Q: The target is UDP-N-acetylglucosamine transferase subunit ALG13 from Erysiphe: MNIEHLTRRECLVTTGATAPFPDLIKSALSHRSLQALADHEFTHITYQCGQSLEVFKQWKPKITYDLELNAFDFNHKGLIEEMERCKAKEGVSRTGLVICHAGAGTVLEVLRNGIPMVIIPNDSLMENHQMELADELDRQGYATKSMVRNLHSAIRKACTKETRIWNGQNASLAPIINEVVCCEEDTKVHQN

The starting nanobody, numbered sequentially, is: QVQLQESGGGLVQAGGSLRLSCAASGIISSNHNMAWYRQTPGKQRERIAIISSSRDTWYVDSVKGRFTISRDDAKNTMYLQMNSLIPEDTAVYYCNLRLISVDGAANFWGRGTQVTVSS

Computed backbone of the complex, before any changes:
């Protein structure tokens, strides 16, 4: 009588490939974060952990609210397949969510795919340009910026608000995106 | 097909106790979690307790220390012992089982049992 079928809805948690972000993995495994996702009818979560894969294994709770959790460290082909699973496809999947650090490459890829996102800057990096991009995306309705300790609230907010779709052209974001990409390339080349 | 039915609800004074039962019809694998939810009018269902096949448990903060979830796999029955009840616990209580697959999930719900806590 009371059978409810849930179409696949996936959340991707990514820490990027260059800097460890174990606190993001820990927060995304917390009961409050998992419950927030389960309450919004997510079914699967994939964690791209980078160097923090052992953190995932150690912190994975015994109760996961019937969410299917998967994890890996690195994907040499990037996150194309993972992001495709977060997109709406009629009869196959619902629009999901990406939880990411503030790296410009990842943020731009999520924007181009039109996926709702939560941006959690990595405080250990203290890069002003990444914070500026995250703040502006939040202000314009493309993303939800938050902190590790408030991740559960950010998930709920991102799932209830309308996400603006960025078209890549004539957007007021182009100048700040170009500035962040340029500064990230200069920083990598000149700082080590 | 899995079917779930709750029992044990009713009217109780604040400070009192009730024990809810959820009987499953059919054979349910011991490898599935079971849960209790509750719903007040005008609000969405709230997950309040989960028990795994290995008897690991979770409780929402508002019931922690007052409610105890348990299961008897031989009887295909899950229980919720509710102590120190307060008027805010008044709700319809539902039992739940979810099956996860690569294509999504299927939720099985009971019909619900009313719990009313008078002050």
């Amino acid at each position: 009588m009371n059978i409810e079928h849930l179409t696949r809805r996936e959340c991707l948690v990514t820490t990027g490939a260059t800097a460890p972000f174990p606190d993001l993995i820990k927060s995304a495994l917390s009961h409050r974060s998992l419950q927030a996702l389960a309450d919004h009818e997510f079914t699967h979560i994939t964690y791209q952990c980078g160097q923090s894969l052992e953190v995932f294994k150690q912190w994975k709770p015994k109760i996961t609210y019937d969410l299917e959790l998967n994890a890996f460290d690195f994907n040499h082909k990037g996150l194309i397949e993972e992001m495709e699973r977060c997109k709406a496809k009629e009869g196959v999947s619902r629009t999901g969510l990406v939880i990411c650090h503030a790296g410009a490459g990842t943020v731009l890829e999520v924007l181009r795919n039109g996926i709702p996102m939560v941006i959690i800057p990595n405080d250990s990096l203290m890069e002003n340009h990444q914070m500026e991009l995250a703040d502006e995306l939040d202000r314009q309705g493309y993303a939800t910026k938050s902190m590790v300790r408030n991740l559960h609230s950010a998930i709920r907010k991102a799932c209830t608000k309308e996400t603006r779709i960025w078209n890549g052209q004539n957007a007021s974001l182009a100048p700040i995106i170009n500035e962040v990409v340029c500064c990230e390339e200069d920083t990598k080349v000149h700082q080590n | 097909q899995v079917q779930l039915q709750e029992s044990g609800g009713g009217l109780v004074q604040a400070g009192g106790s009730l024990r809810l039962s959820c009987a499953a019809s059919g054979i349910i694998s011991s490898n599935h979690n079971m849960a209790w939810y509750r719903q007040t009018p005008g609000k969405q269902r709230e997950r309040i307790a989960i028990i795994s096949s290995s008897r690991d448990t979770w409780y929402v903060d508002s019931v922690k220390g007052r409610f105890t979830i348990s299961r008897d796999d031989a009887k295909n029955t899950m229980y919720l012992q509710m102590n120190s009840l307060i008027p805010e616990d008044t709700a319809v209580y539902y039992c739940n089982l979810r099956l996860i697959s690569v294509d999504g999930a299927a939720n099985f719900w009971g019909r619900g049992t009313q719990v009313t806590v008078s002050s």

A: All structures and binding effects here are computed predictions rather than measurements.

Q: Binder Leu99 in CDR3 has no steady target contact, while Asn107 pairs its backbone with target Glu4. Is L99Y+N107R something I'd regret ordering?

A: Probably; predicted binding gets far worse. No reliable complex emerges, so neither larger side chain can be singled out.

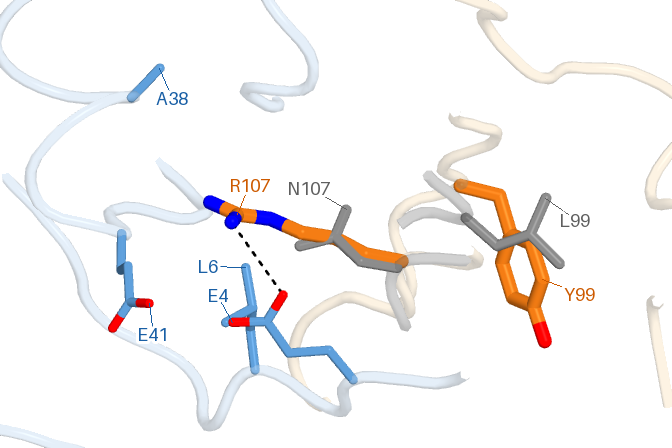
L99Y+N107R near target Glu4 and Leu6, with old side chains gray, new ones orange and target residues blue. Throughout, dashed lines are the polar contacts of just the one model drawn; the text follows the consensus of the predictions, so the two can differ.

Q: In CDR2, Ile50 rests against target Ile63 and Tyr65. In CDR3, Ala105 packs and pairs backbones with target Leu6, and Ala106 grazes target Glu4 and His5. Is I50F+A105V+A106S likely to hurt the interaction?

A: Yes, it is predicted to hurt badly, leaving no dependable pose. Added bulk at 50 or 105 may crowd the interface.

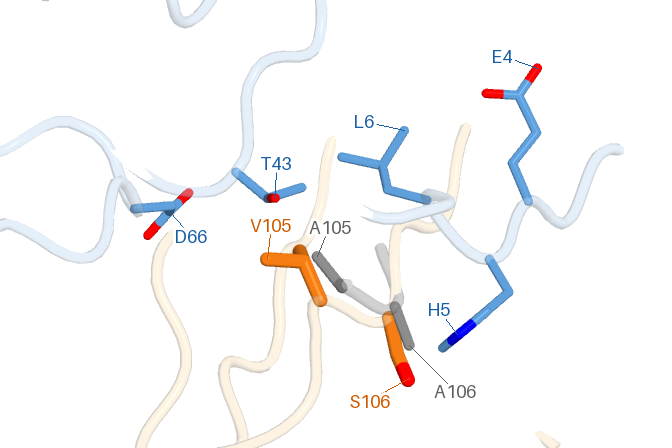
A105V+A106S near target Glu4, His5 and Leu6.

Q: Which direction does binding move with I50F+V102Q+A105M? Besides Ile50 and Ala105, this replaces Val102, whose backbone hydrogen-bonds to target Arg8.

A: Sharply downward in the prediction, again without a settled pose. Positions 50 and 105 both grow once more, so their effects remain entangled.

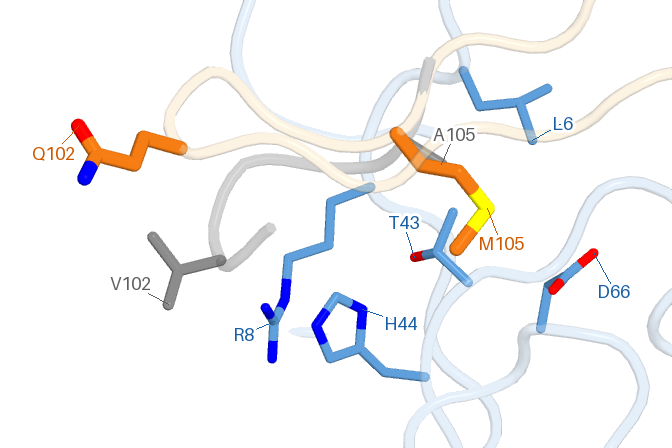
V102Q+A105M near target Leu6, Arg8 and Thr43.

Q: Binder Asp56 lies against target Lys62 and Ile63, forming a salt bridge with the lysine, and Phe108 contacts target Ile3. How would I50F+D56N+F108Y change engagement?

A: Modelled engagement weakens greatly, and the binder cannot be placed reliably. I50F recurs and is a suspect, but Asn56 also gives up the salt bridge's charge.

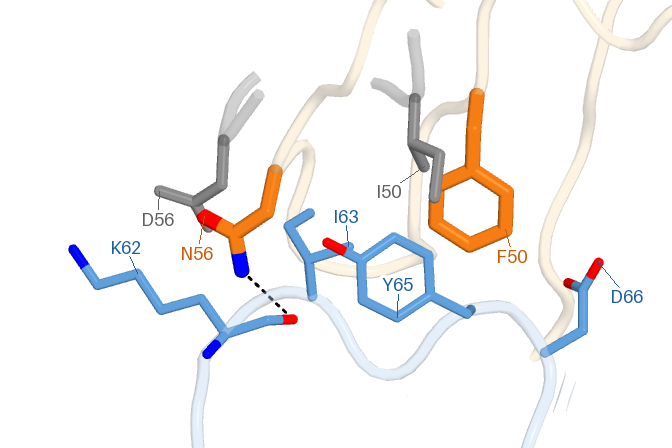
I50F+D56N near target Lys62, Ile63 and Tyr65.

Q: Ile100 in CDR3 leans on target Asp66 and Glu68. Suppose I100T were present. Would the binder become poorer?

A: No, it is predicted to be better. Thr100 hydrogen-bonds to the backbone of target Asp66, and binder Asn33 now packs against that aspartate too. A small hydroxyl-bearing side chain probably suits this acidic patch better than a hydrocarbon. I100T is carried forward into the best design so far.

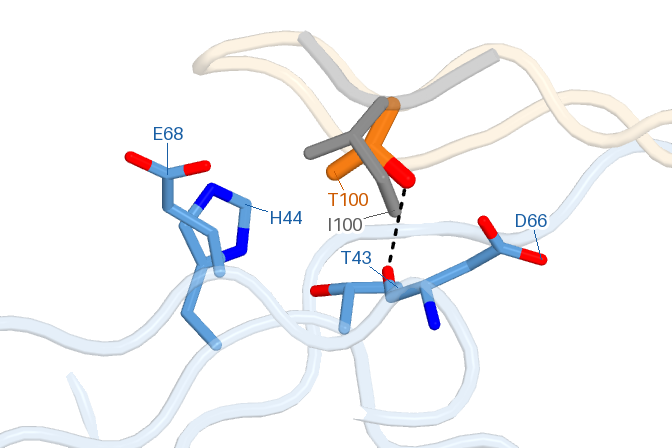
I100T near target Thr43, Asp66 and Glu68.

Q: Binder Ser101 and Asp103 use their backbones to bond with target His44 and Arg8 respectively, and Asp56 bridges to target Lys62. Could D56P+S101F+D103I weaken the interaction?

A: Yes, the prediction is far weaker. Ile103 keeps its backbone bond, but Pro56 loses the salt bridge and target Ile63, and Phe101 only brushes target His44. These losses plausibly add up.

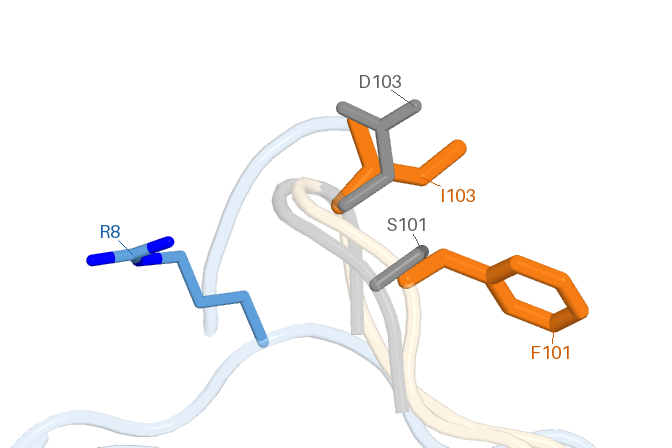
S101F+D103I near target Arg8.

Q: Binder Arg98 hydrogen-bonds to the backbone of target Phe42 and lies against target Asp66; Phe108 touches target Ile3. Would I regret ordering R98V+F108Y?

A: Probably; predicted binding gets worse. Tyr108 adds contact with target Met1, but Val98 loses the hydrogen bond, and binder Asn33 stops packing against target Asp66. Removing a positive charge beside that aspartate may be the cost.

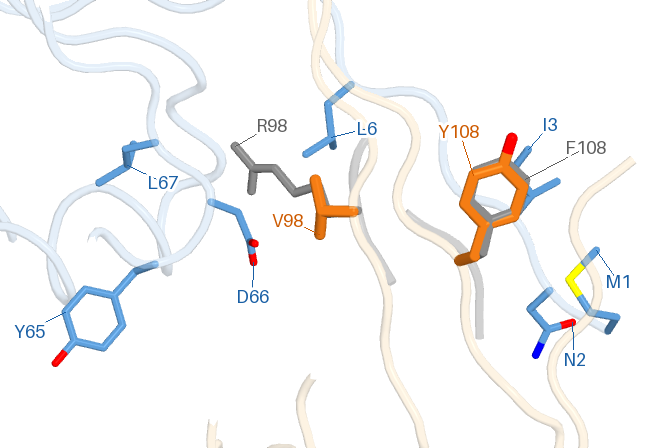
R98V+F108Y near target Met1, Ile3 and Asp66.

Q: Binder Gly104 skims target Leu6, Thr7, Arg8, Thr43 and His44, and Ser101 bonds to that histidine. Is S101G+G104Q likely to hurt?

A: Yes, severely, according to the prediction. Gly101 loses its bond, Gln104 finds no steady partner, and binder Asp103 loses its backbone bond to target Arg8. Despite extra packing from binder Arg98 and Thr100, the loop seems to fit less well.

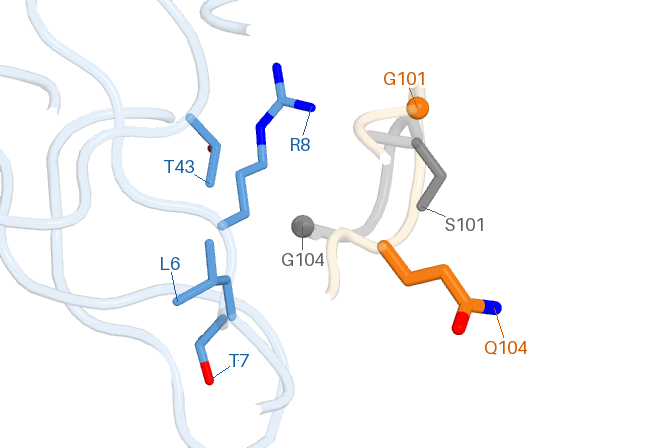
S101G+G104Q near target Leu6, Thr7, Arg8 and Thr43.

Q: Which way does binding move with G104T alone, at that same lightly touching glycine?

A: Steeply downward in the model. Thr104 makes no lasting contact, and although binder Ala105 gains target Thr43, the bond from Asp103 to target Arg8 disappears again. Glycine probably allows a close approach or backbone shape that a side chain prevents.

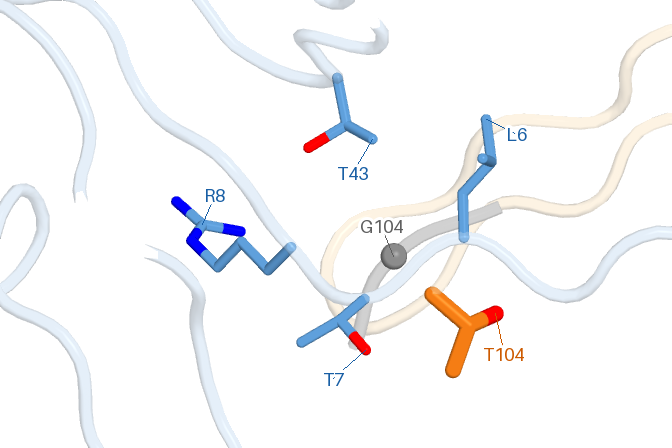
G104T near target Leu6, Thr7, Arg8 and Thr43.

Q: How would N107T change engagement, given Asn107's backbone pairing with target Glu4?

A: Predicted engagement weakens. The pairing survives, binder Arg98 gains contacts with target Leu6 and Asp66, and Trp109 packs against target Glu4. The contacts don't explain the decline.

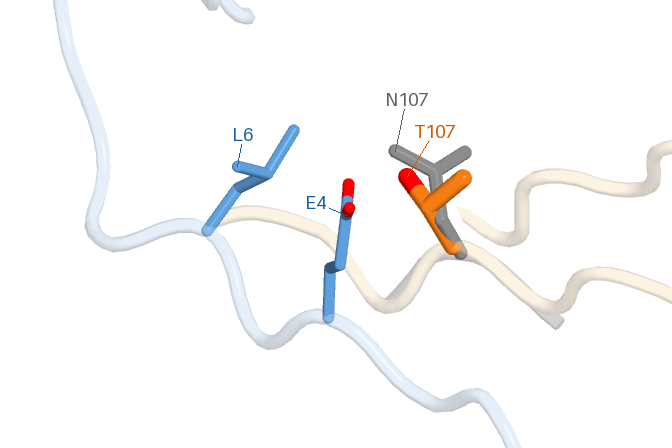
N107T near target Glu4 and Leu6.

Q: Binder Asp103, Asn107 and Phe108 meet target Arg8, Glu4 and Ile3 respectively. Would D103E+N107F+F108L make a poorer binder?

A: Yes, a poorer one is predicted. Both backbone pairings persist and Phe107 reaches target Leu6 and Asp66, but Leu108 only grazes target Asn2 and Ile3. Binder Asn33 and Thr100 lose their hydrogen bonds to target Asp66, though Arg98 gains one. The new ring may disturb that polar network.

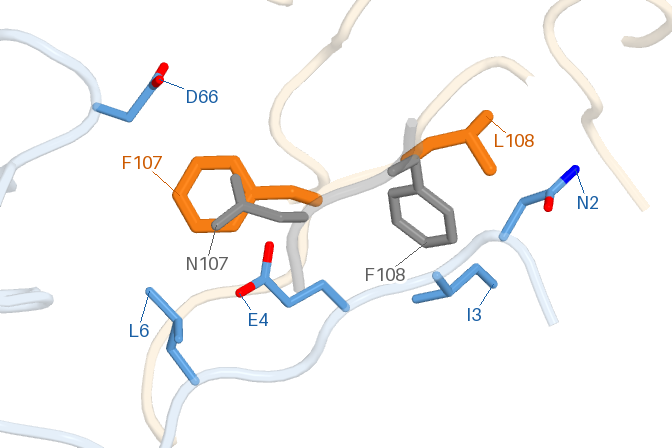
N107F+F108L near target Ile3, Glu4, Leu6 and Asp66.

Q: Could S101L, at the serine whose backbone bonds to target His44, weaken the interaction?

A: Yes, it is predicted to. The bond remains, while binder Thr100 gains packing with target Glu68 and Asn33 loses its packing with target Asp66. Leucine adds bulk without a new partner of its own, perhaps shifting the loop.

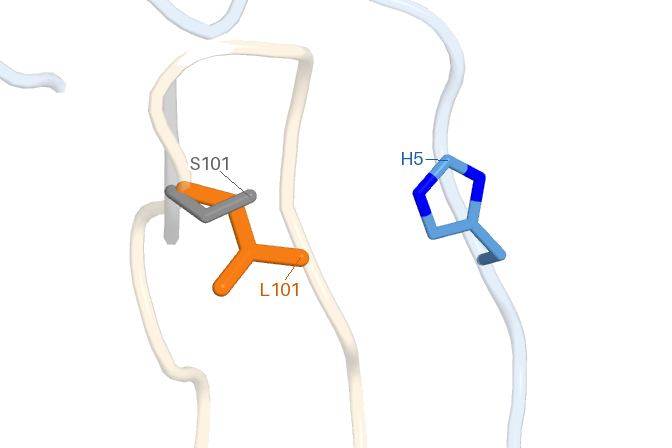
S101L near target His5.

Q: What about S101D+F108I, changing that serine and the ring against target Ile3? Would I regret it?

A: Probably; computed binding is worse. Asp101 keeps the backbone bond, but Ile108 loses target Ile3 and merely skims Asn2. As with leucine, a nonaromatic side chain seems to reach less well, although Asp101 may share responsibility.

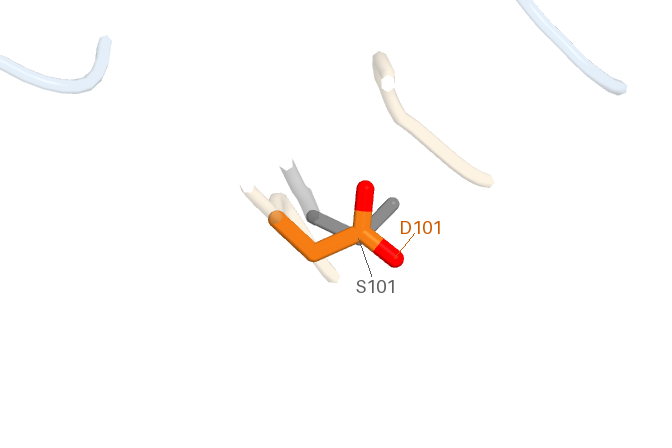
S101D, with no target residue close enough to be drawn.

Q: Binder Arg98 contacts target Phe42 and Asp66, and Asp103 pairs backbones with target Arg8. Is R98K+D103R likely to hurt?

A: No, it is predicted to help. Lys98 stays against target Asp66 without the bond to Phe42, and Arg103 keeps the backbone pairing. No new contact explains the gain. Lysine retains the charge that valine removed, and a more positive loop may suit the target's nearby acidic residues. Both substitutions join I100T in the best design so far.

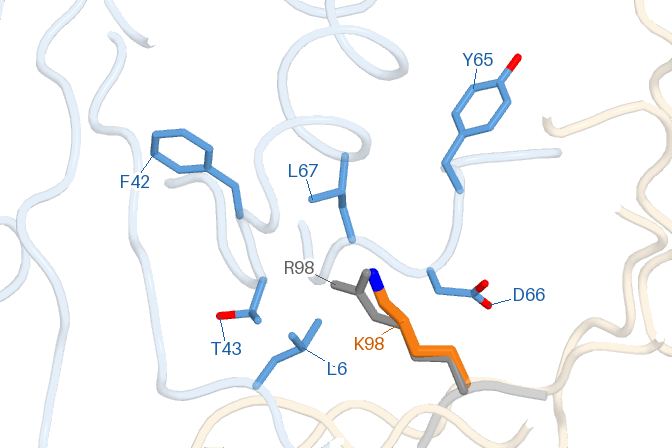
R98K near target Phe42, Thr43 and Asp66.

Q: Gly104 sits close to target Leu6 through Arg8, and Ala105 pairs with that leucine. Where does binding go with G104D+A105T?

A: Far downward in the prediction, with no trustworthy pose. This fits glycine being needed at 104, though branching at 105 could also interfere.

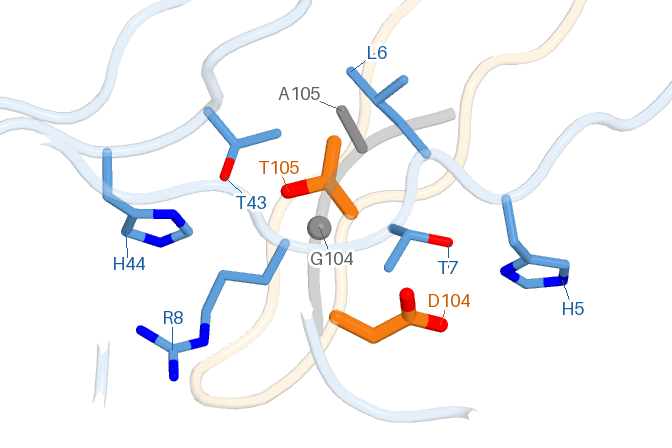
G104D+A105T near target Leu6, Thr7, Arg8 and Thr43.

Q: Trp58 in CDR2 lies against target Ile63 and Tyr65 and hydrogen-bonds to the tyrosine. How would W58K change engagement?

A: Modelled engagement weakens. Lys58 touches target His31 and Ile63 but loses Tyr65, and binder Asn107 loses a hydrogen bond to target Glu4. A flexible chain probably cannot replace the indole's broad surface and well-placed donor.

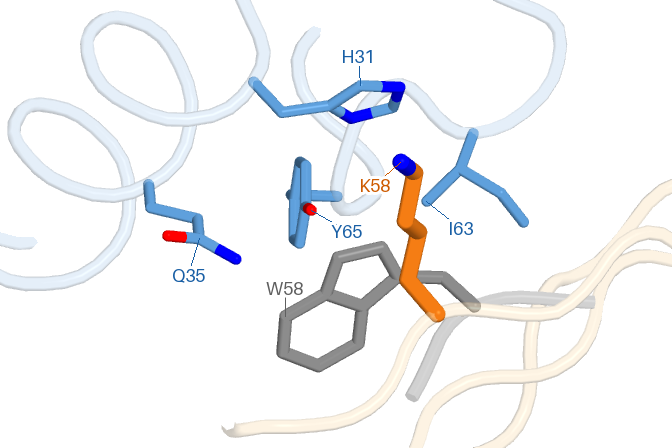
W58K near target His31, Ile63 and Tyr65.

Q: Val102's backbone bonds to target Arg8, which Gly104 also skims. Would V102P+G104E make the binder poorer?

A: Yes, far poorer in the prediction, with no convincing complex. Losing the glycine is the likelier cause, since a substitution there was damaging by itself.

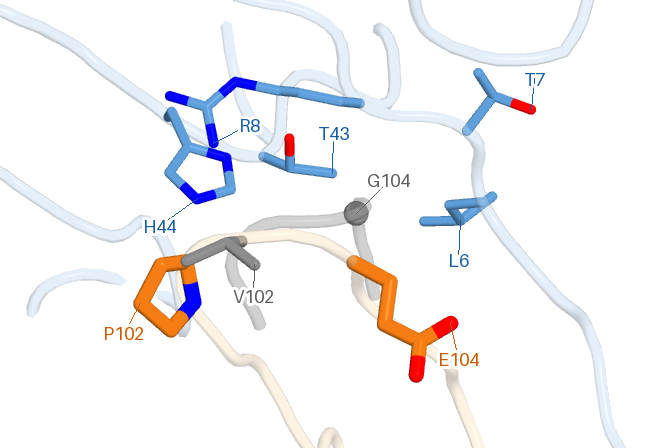
V102P+G104E laid onto the earlier design's pose, near target Leu6, Thr7 and Arg8.

Q: Val102 bonds to target Arg8, Ala106 grazes target Glu4 and His5, and Asn107 now packs against that glutamate and bonds to it through backbone and side chain. Could V102P+A106V+N107Q weaken the interaction?

A: Unlikely; it is predicted to strengthen it. Pro102 keeps the backbone bond, Val106 packs against target His5, and Gln107 retains the hydrogen bonding to target Glu4. Proline may stiffen the loop while valine favors an extended strand, but none can be credited alone. All three are kept.

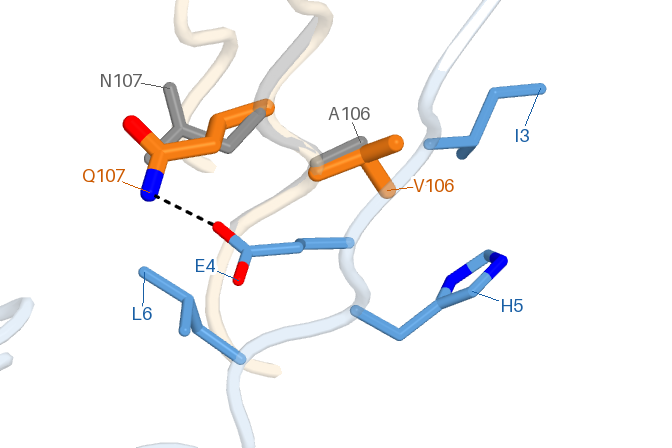
A106V+N107Q near target Glu4, His5 and Leu6.

Q: Which design is best overall?

A: That last candidate, carrying R98K+I100T+V102P+D103R+A106V+N107Q, is predicted to bind far better than the start, with a confidently modelled interface: QVQLQESGGGLVQAGGSLRLSCAASGIISSNHNMAWYRQTPGKQRERIAIISSSRDTWYVDSVKGRFTISRDDAKNTMYLQMNSLIPEDTAVYYCNLKLTSPRGAVQFWGRGTQVTVSS

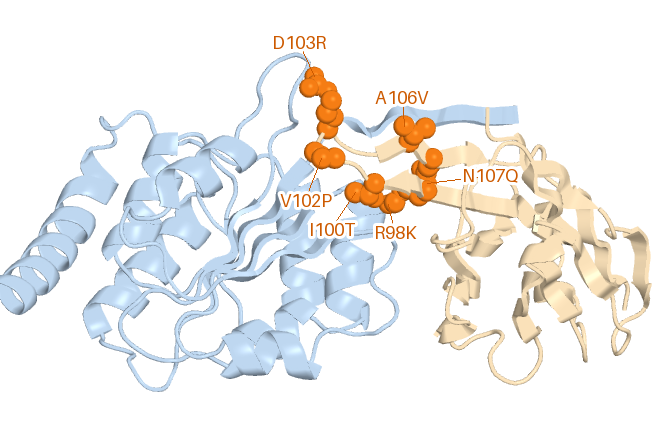
The final complex, with target pale blue, binder pale orange and side chains that differ from the start as orange spheres.

Q: What does this target want from a binder?

A: The predictions favor an extended CDR3 paired with the target's N-terminal strand: binder Trp109, Gln107, Ala105 and Arg103 bond backbone to backbone with target Asn2, Glu4, Leu6 and Arg8. Along it they favor glycine at 104, serine at 101 and an amide at 107, and probably alanine at 105 and an aromatic at 108. Pro102, Arg103 and Val106 are supported only in combinations.

Around target Asp66, they favor polar partners: binder Asn33, a hydroxyl at 100 and a positive charge at 98. Binder Ile50 and Trp58 cover target Ile63 and Tyr65, flanked by salt bridges from binder Asp56 to target Lys62 and binder Arg47 to target Asp39.

Above all, the predictions argue against a side chain at 104. They also disfavor replacing Trp58 with lysine or Ser101 with leucine and, less certainly, enlarging 50 or 105 or removing the charge at 56.